Engineer: The target is the PadR family transcriptional regulator from Spiroplasma.

Target sequence: MDVQLKKGVIELVILKMLNKQDMYGYEINNQINTRLEINKSTVYAILQKLIINNYCEIFIGELSDGPIRKYYRLTEKGKAYLENLEGEWKKFMHKVQDLLKCDY

Starting minibinder: PSPEEILEEFERLLENGNYDEGIEAIIETASKEEVAELADAVEDPKYKRIFETLIEFKEDMFEDEE

Computed backbone of the complex, before any changes:
């Protein structure tokens, strides 16, 4: 599998998760690691890129009843980036599905 | 590896367009203390911000192992 393609999907997943709710870092890693078998270093490398590009930011506090920890949330720029990225992935997947349905 | 060697490796990877690979390498090979030393020693605000963020990740990874 192409590593760059795989990282693009993981980036989309992280953005979608954070758009749904703010999350602690270990929660993001747990959900991705257990479902997609992606190591923690790759997940954090993607998070680092999102933070440096100002798509995501770190806040200190507590979510609900959790301990005081650092959590991640999307910026307005990050929400716009997600919208564009998701649209591009949907178009790509539609093209792939069309090709897979072709019988020759 | 010394903090200087870690920084040189990271800069080399960046120059070749390998940002993700450079971050992964630091996460996998440097201790939290080594990253903290880099964050304190580096003067460039861009690199300082990068290394400070990696300290946060190291704390998350350490807690997750328990």
């Amino acid at each position: 599998m192409d590593v760059q393609l795989k990282k693009g999907v993981i980036e989309l997943v992280i953005l979608k998760m954070l758009n749904k709710q703010d999350m602690y870092g270990y929660e993001i890693n747990n959900q991705i690691n257990t479902r997609l078998e992606i190591n923690k270093s790759t997940v954090y490398a993607i998070l680092q890129k999102l933070i440096i590009n100002n798509y995501c930011e770190i806040f200190i506090g507590e979510l609900s009843d959790g301990p005081i920890r650092k959590y991640y949330r999307l910026t307005e720029k990050g929400k716009a980036y997600l919208e564009n990225l998701e649209g591009e992935w949907k178009k790509f997947m539609h093209k792939v599905q069309d090709l897979l349905k072709c019988d020759y | 590896p010394s903090p200087e060697e870690i920084l040189e490796e990271f800069e080399r990877l960046l120059e070749n367009g390998n940002y993700d690979e450079g971050i992964e390498a630091i996460i996998e090979t440097a201790s939290k203390e080594e990253v903290a030393e880099l964050a304190d020693a580096v003067e460039d605000p861009k690199y300082k911000r990068i290394f400070e963020t990696l300290i946060e990740f190291k704390e998350d990874m350490f807690e997750d192992e328990e």

Analyst: Every structure and binding effect here is a computer prediction rather than a measurement.

Engineer: What does p.Thr53Ile/p.Leu54Thr do in the binder's helix 4?

Analyst: Computed binding holds steady, so the starting design remains the baseline. Ile53 rests against target Gln48 and Ile51, as threonine does. Thr54 hydrogen-bonds to target Gln48, which leucine only grazes, while binder Arg49 loses its hydrogen bond to target Asn54. The gain and loss may cancel.

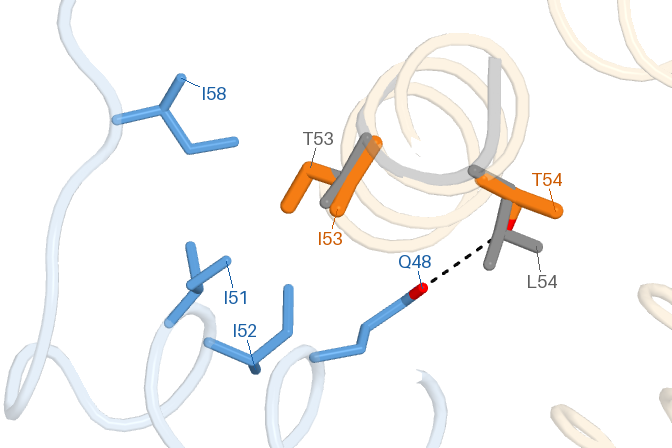
The p.Thr53Ile/p.Leu54Thr swaps beside target Gln48 and Ile51, with old side chains gray, new ones orange and target residues blue. Only one of the repeated predictions is pictured each time, with dashes for its possible hydrogen bonds; the text counts only contacts that most of the models share.

Engineer: How about p.Tyr19Lys, in helix 2?

Analyst: Computed binding goes down, and the baseline stays. Binder Tyr19 lies against target Gln48 and Lys49, whereas the mutant cannot be placed reliably. Trading a broad ring for a positive charge near a target lysine is a plausible cause.

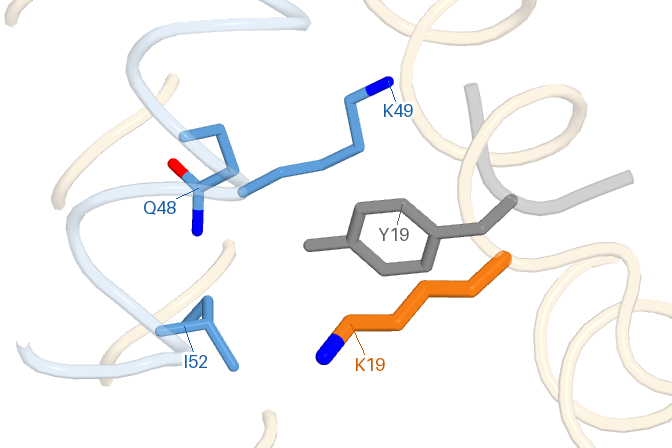
The p.Tyr19Lys swap with target Gln48, Lys49 and Ile52.

Engineer: And p.Ile50Ser/p.Thr53Asp, in helix 4?

Analyst: This pair sends computed binding down and is dropped. In the baseline, Ile50 touches target Ile52, and Thr53 touches target Gln48 and Ile51. The new contacts are uncertain, but a small polar group and a charge probably make poor partners for those greasy isoleucines.

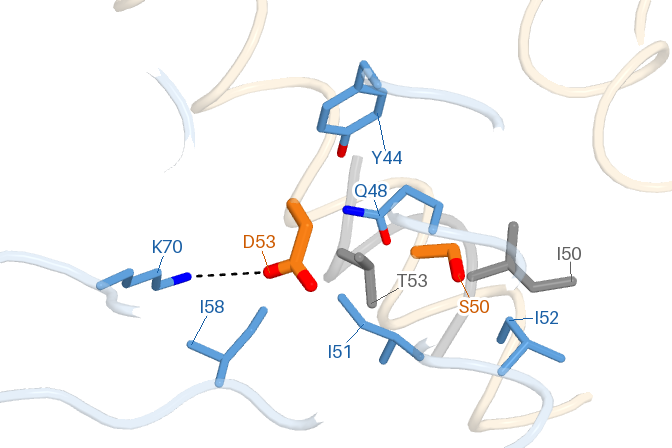
Target Gln48, Ile51 and Ile52 around p.Ile50Ser/p.Thr53Asp.

Engineer: What happens with p.Glu24Ile/p.Arg49Tyr?

Analyst: Computed binding goes down, so neither is kept. Glu24, in binder helix 2, forms a salt bridge with target Lys7 and a hydrogen bond to Thr42, which an isoleucine side chain cannot do. Arg49, in helix 4, touches target Ile52 and hydrogen-bonds to Asn54 and the Ile51 backbone. The mutant has no dependable pose, and either swap could be responsible.

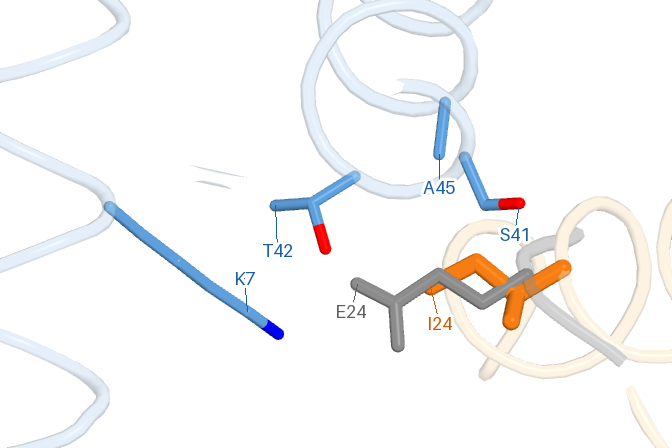
The p.Glu24Ile swap near target Lys7 and Thr42.

Engineer: What about p.Arg49Phe/p.Glu56Ala, both in helix 4?

Analyst: Computed binding is about the same, and the baseline stands. Phe49 replaces arginine's hydrogen bonds with packing against target Ile51 and Ile52. Ala56 still touches target Lys70, without the salt bridge. Either those polar links contribute little or the ring makes up for them.

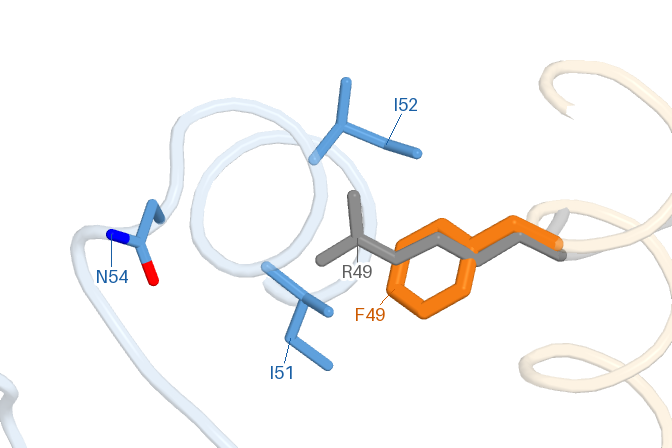
The p.Arg49Phe swap beside target Ile51, Ile52 and Asn54.

Engineer: How does p.Thr53Ile/p.Phe57Leu fare, in the same helix?

Analyst: Computed binding goes up, making this mutant the baseline. Ile53 keeps target Gln48 and Ile51 and also reaches Ile52. Leu57 retains target Tyr44, Gln48 and Tyr72 but gives up Leu47 and Ile51. Elsewhere, binder Ile27 meets target Ala45, binder Asp60 hydrogen-bonds to target Tyr44, and binder Glu56 trades its salt bridge with target Lys70 for a backbone hydrogen bond. The smaller leucine may let the helix settle differently, though neither swap is isolated.

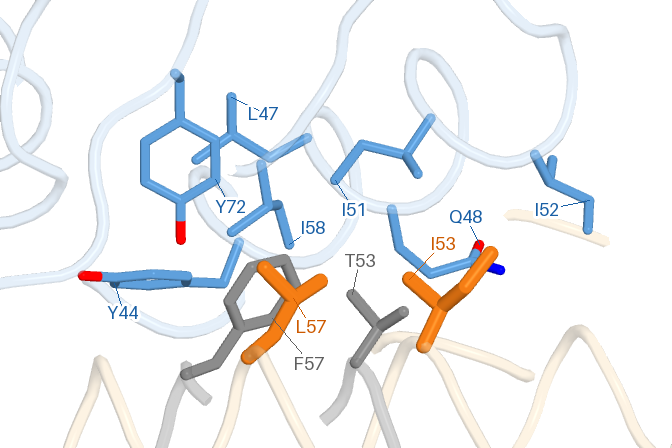
The p.Thr53Ile/p.Phe57Leu swaps among target Tyr44, Gln48, Ile51, Ile52 and Tyr72.

Engineer: What comes of p.Asp20Gln/p.Ile53Phe?

Analyst: Computed binding goes down, leaving the baseline alone. Asp20, in binder helix 2, pairs with target Lys49, and glutamine removes its charge. Phenylalanine may be too bulky where binder Ile53 fits against the target. Without a trustworthy pose, both explanations are tentative.

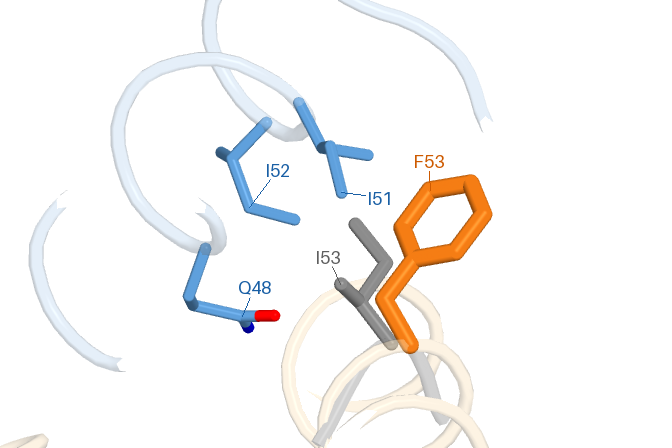
The p.Ile53Phe swap with target Gln48, Ile51 and Ile52.

Engineer: And p.Asp20Ile/p.Ile27Leu, in helix 2?

Analyst: Here computed binding goes up, and both join the baseline. Ile20 exchanges the salt bridge for packing against target Lys7, Ala45, Ile46 and Lys49. Leu27 keeps target Tyr44 and Ala45 but leaves Ser41, as does binder Glu24. Salt bridges appear from binder Glu21 to target Lys7 and from binder Glu56 to target Lys70. The patch facing position 20 seems to suit a hydrophobic residue, since even lysines have long nonpolar stems, but Leu27 may share the credit.

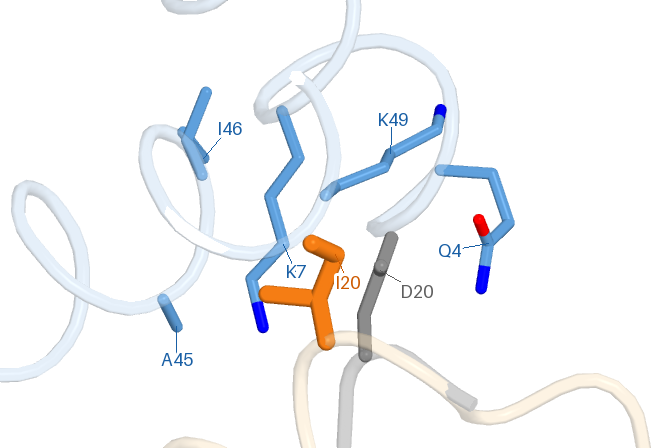
Target Lys7, Ala45, Ile46 and Lys49 around p.Asp20Ile.

Engineer: What does p.Asp64Met do, in the loop after helix 4?

Analyst: It leaves computed binding essentially unchanged and is not adopted. Binder Asp64 touches target Tyr26, hydrogen-bonds to Tyr44 and forms a salt bridge with Arg69. Methionine instead lies against target Tyr26, Lys40 and Tyr44, apparently an even trade of polar bonds for packing.

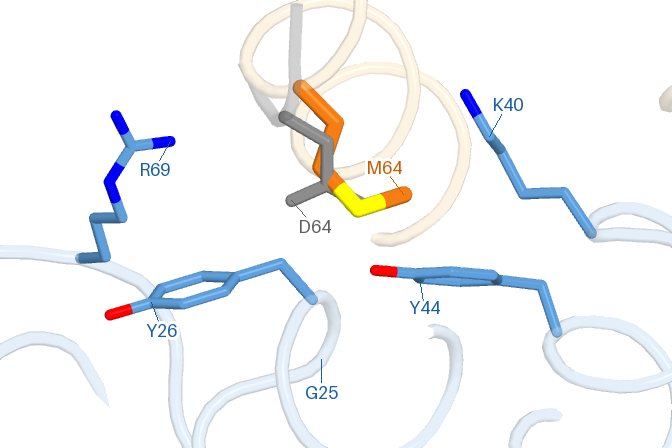
The p.Asp64Met swap with target Tyr26, Lys40, Tyr44 and Arg69.

Engineer: How about p.Glu59Asp/p.Met61Glu, in helix 4?

Analyst: Computed binding goes down, so the baseline holds. The contacts explain little: Asp59 keeps the salt bridge with target Lys70, and Glu61 keeps methionine's contacts with target Lys40 and Tyr44. Binder Asp60 slips off target Lys70, while binder Arg49 gains a hydrogen bond to the target's Ile52 backbone. One possibility is the cost of partly burying a charge against target Tyr44.

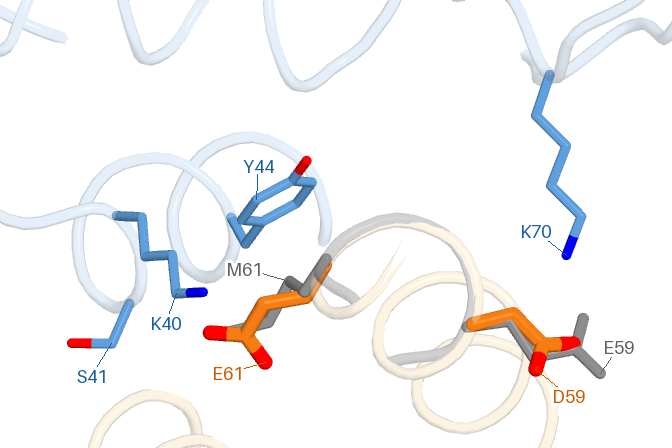
The p.Glu59Asp/p.Met61Glu swaps near target Lys40, Tyr44 and Lys70.

Engineer: What is the result for p.Ile20Arg/p.Ile23Tyr, in helix 2?

Analyst: Computed binding goes down sharply, and the mutant is discarded. Arg20 still touches target Lys7 and Ile46, but brings its positive charge close to that lysine. Tyr23 keeps target Ala45 and Gln48 and extends to Lys49. Binder Tyr19 loses its packing against target Gln48 and Lys49, and binder Glu21 loses its salt bridge. Repulsion and crowding could both contribute.

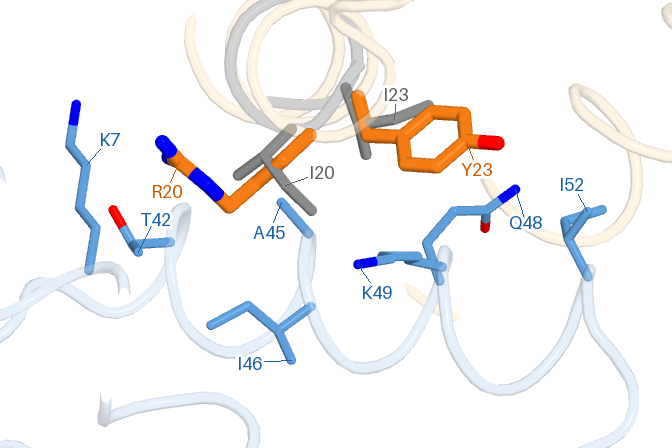
The p.Ile20Arg/p.Ile23Tyr swaps beside target Lys7, Ala45, Gln48 and Lys49.

Engineer: And p.Glu28Leu/p.Ile50Tyr?

Analyst: That takes computed binding far down, so neither carries forward. Glu28, in binder helix 2, hydrogen-bonds to target Ser41. Ile50, in helix 4, touches target Ile52 and has a backbone hydrogen bond with Gln48. No convincing arrangement emerges for the mutant. Leucine lacks glutamate's polar group, and tyrosine may not fit, but their effects cannot be separated.

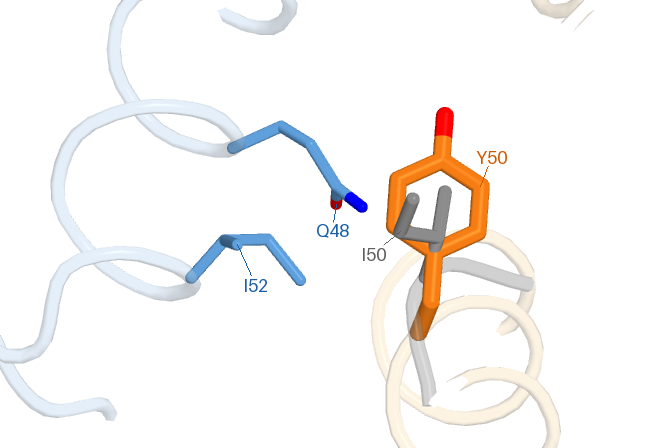
The p.Ile50Tyr swap with target Gln48 and Ile52.

Engineer: What about p.Glu34Ile, in helix 3?

Analyst: Computed binding goes up, and Ile34 enters the baseline. Neither residue makes lasting contact with the target, so the interface offers no explanation. An effect on the binder's own fold or charge is conceivable.

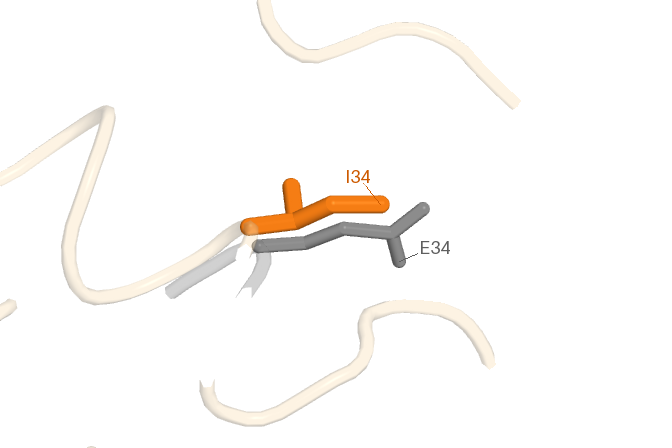
The p.Glu34Ile swap, with no target residue near enough to draw.

Engineer: How does p.Leu54Thr/p.Asp64Met fare?

Analyst: With this pair computed binding goes up, giving a new baseline. Thr54 turns packing against target Gln48 into a hydrogen bond. Met64 only brushes target Arg69, giving up aspartate's links to it, Tyr26 and Tyr44. Binder Leu57 gains target Leu47 and binder Met61 gains target Ser41, while binder Ile20 leaves target Ala45 and binder Asp60 loses its hydrogen bond to target Tyr44. Each swap appears in an earlier neutral mutant, so the benefit seems to depend on their combination or the surrounding sequence.

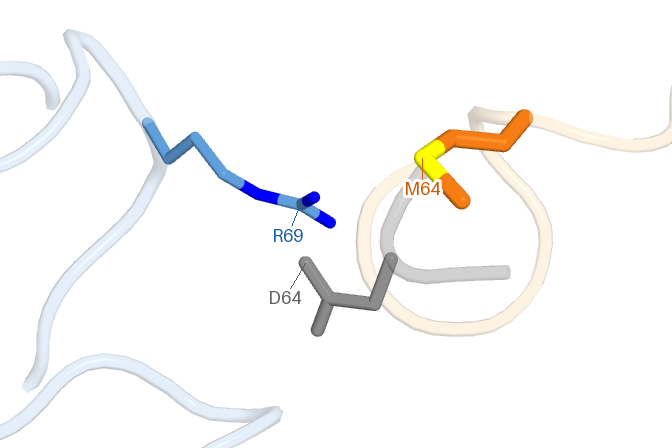
The p.Asp64Met swap near target Arg69, with the old binder laid onto the new pose.

Engineer: What happens with p.Tyr19Lys/p.Glu65Asp?

Analyst: Computed binding goes down steeply, and the baseline is retained. Binder Tyr19 hydrogen-bonds to target Gln48 and lies against it, Lys49 and Ile52, whereas Lys19 holds no stable contact. Loop position 65 has none with either residue. Binder Leu57 loses target Leu47, although binder Asp60 regains its bond to target Tyr44 and binder Met64 meets target Lys40. Since p.Tyr19Lys alone also lowers computed binding, it is the likelier cause.

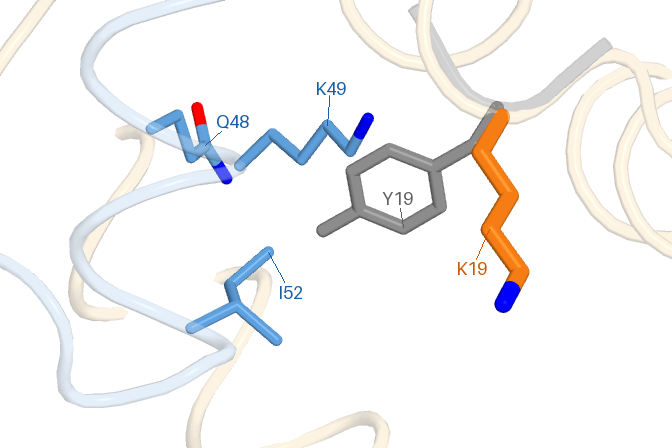
Target Gln48, Lys49 and Ile52 around p.Tyr19Lys.

Engineer: And p.Ile23Ala/p.Met61Glu?

Analyst: Computed binding goes down a long way, so both are rejected. Ala23 touches target Ala45 but no longer reaches Gln48. Glu61 keeps target Lys40 and Tyr44 but loses Ser41. Binder Leu57 and Asp60 lose packing against target Leu47 and Tyr72 respectively, while binder Ile20 regains target Ala45. A gap at position 23 and a partly buried charge at 61 are both plausible costs.

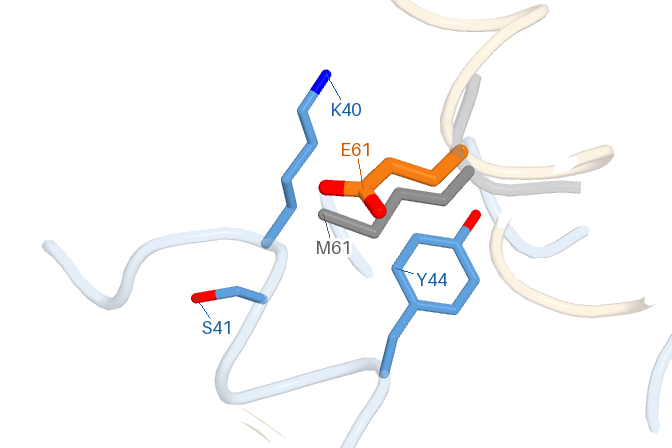
The p.Met61Glu swap with target Lys40, Ser41 and Tyr44.

Engineer: Which design is best overall?

Analyst: The current baseline, whose computed binding is far above the start's. It carries p.Asp20Ile/p.Ile27Leu/p.Glu34Ile/p.Thr53Ile/p.Leu54Thr/p.Phe57Leu/p.Asp64Met, and its interface is predicted with confidence.

Final sequence: PSPEEILEEFERLLENGNYIEGIEAILETASKEIVAELADAVEDPKYKRIFEITIELKEDMFEMEE

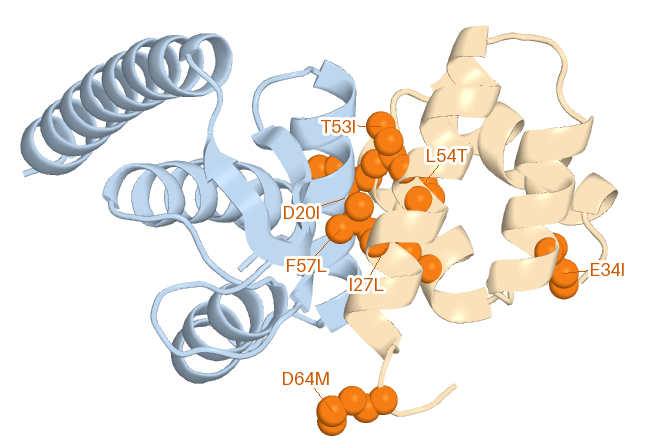
The whole final complex, with the target pale blue, the binder pale orange and side chains that differ from the start as orange spheres.

Engineer: What does this target want from a binder?

Analyst: The predictions favor a largely hydrophobic face on binder helices 2 and 4, covering the target helix from Lys40 to Ile52. On the binder, that means tyrosine at 19, medium-sized aliphatic residues at 20, 23, 27, 50, 53 and 57, and methionine at 61, with Thr54 offering a hydrogen bond to target Gln48.

Around that face they favor acidic binder residues with matching partners: Glu21 and Glu24 for target Lys7, Glu28 for target Ser41, Glu59 for target Lys70, and Asp60 for target Tyr72. Binder positions 49, 56 and 64 appear more tolerant, and Ile34 helps computed binding without a steady contact.

The predictions argue most directly against lysine at binder position 19. They also disfavor arginine at 20, alanine or tyrosine at 23, serine or tyrosine at 50, aspartate or phenylalanine at 53, glutamate at 61, and hydrophobic replacements for Glu24 or Glu28, although each of those warnings rests on paired swaps.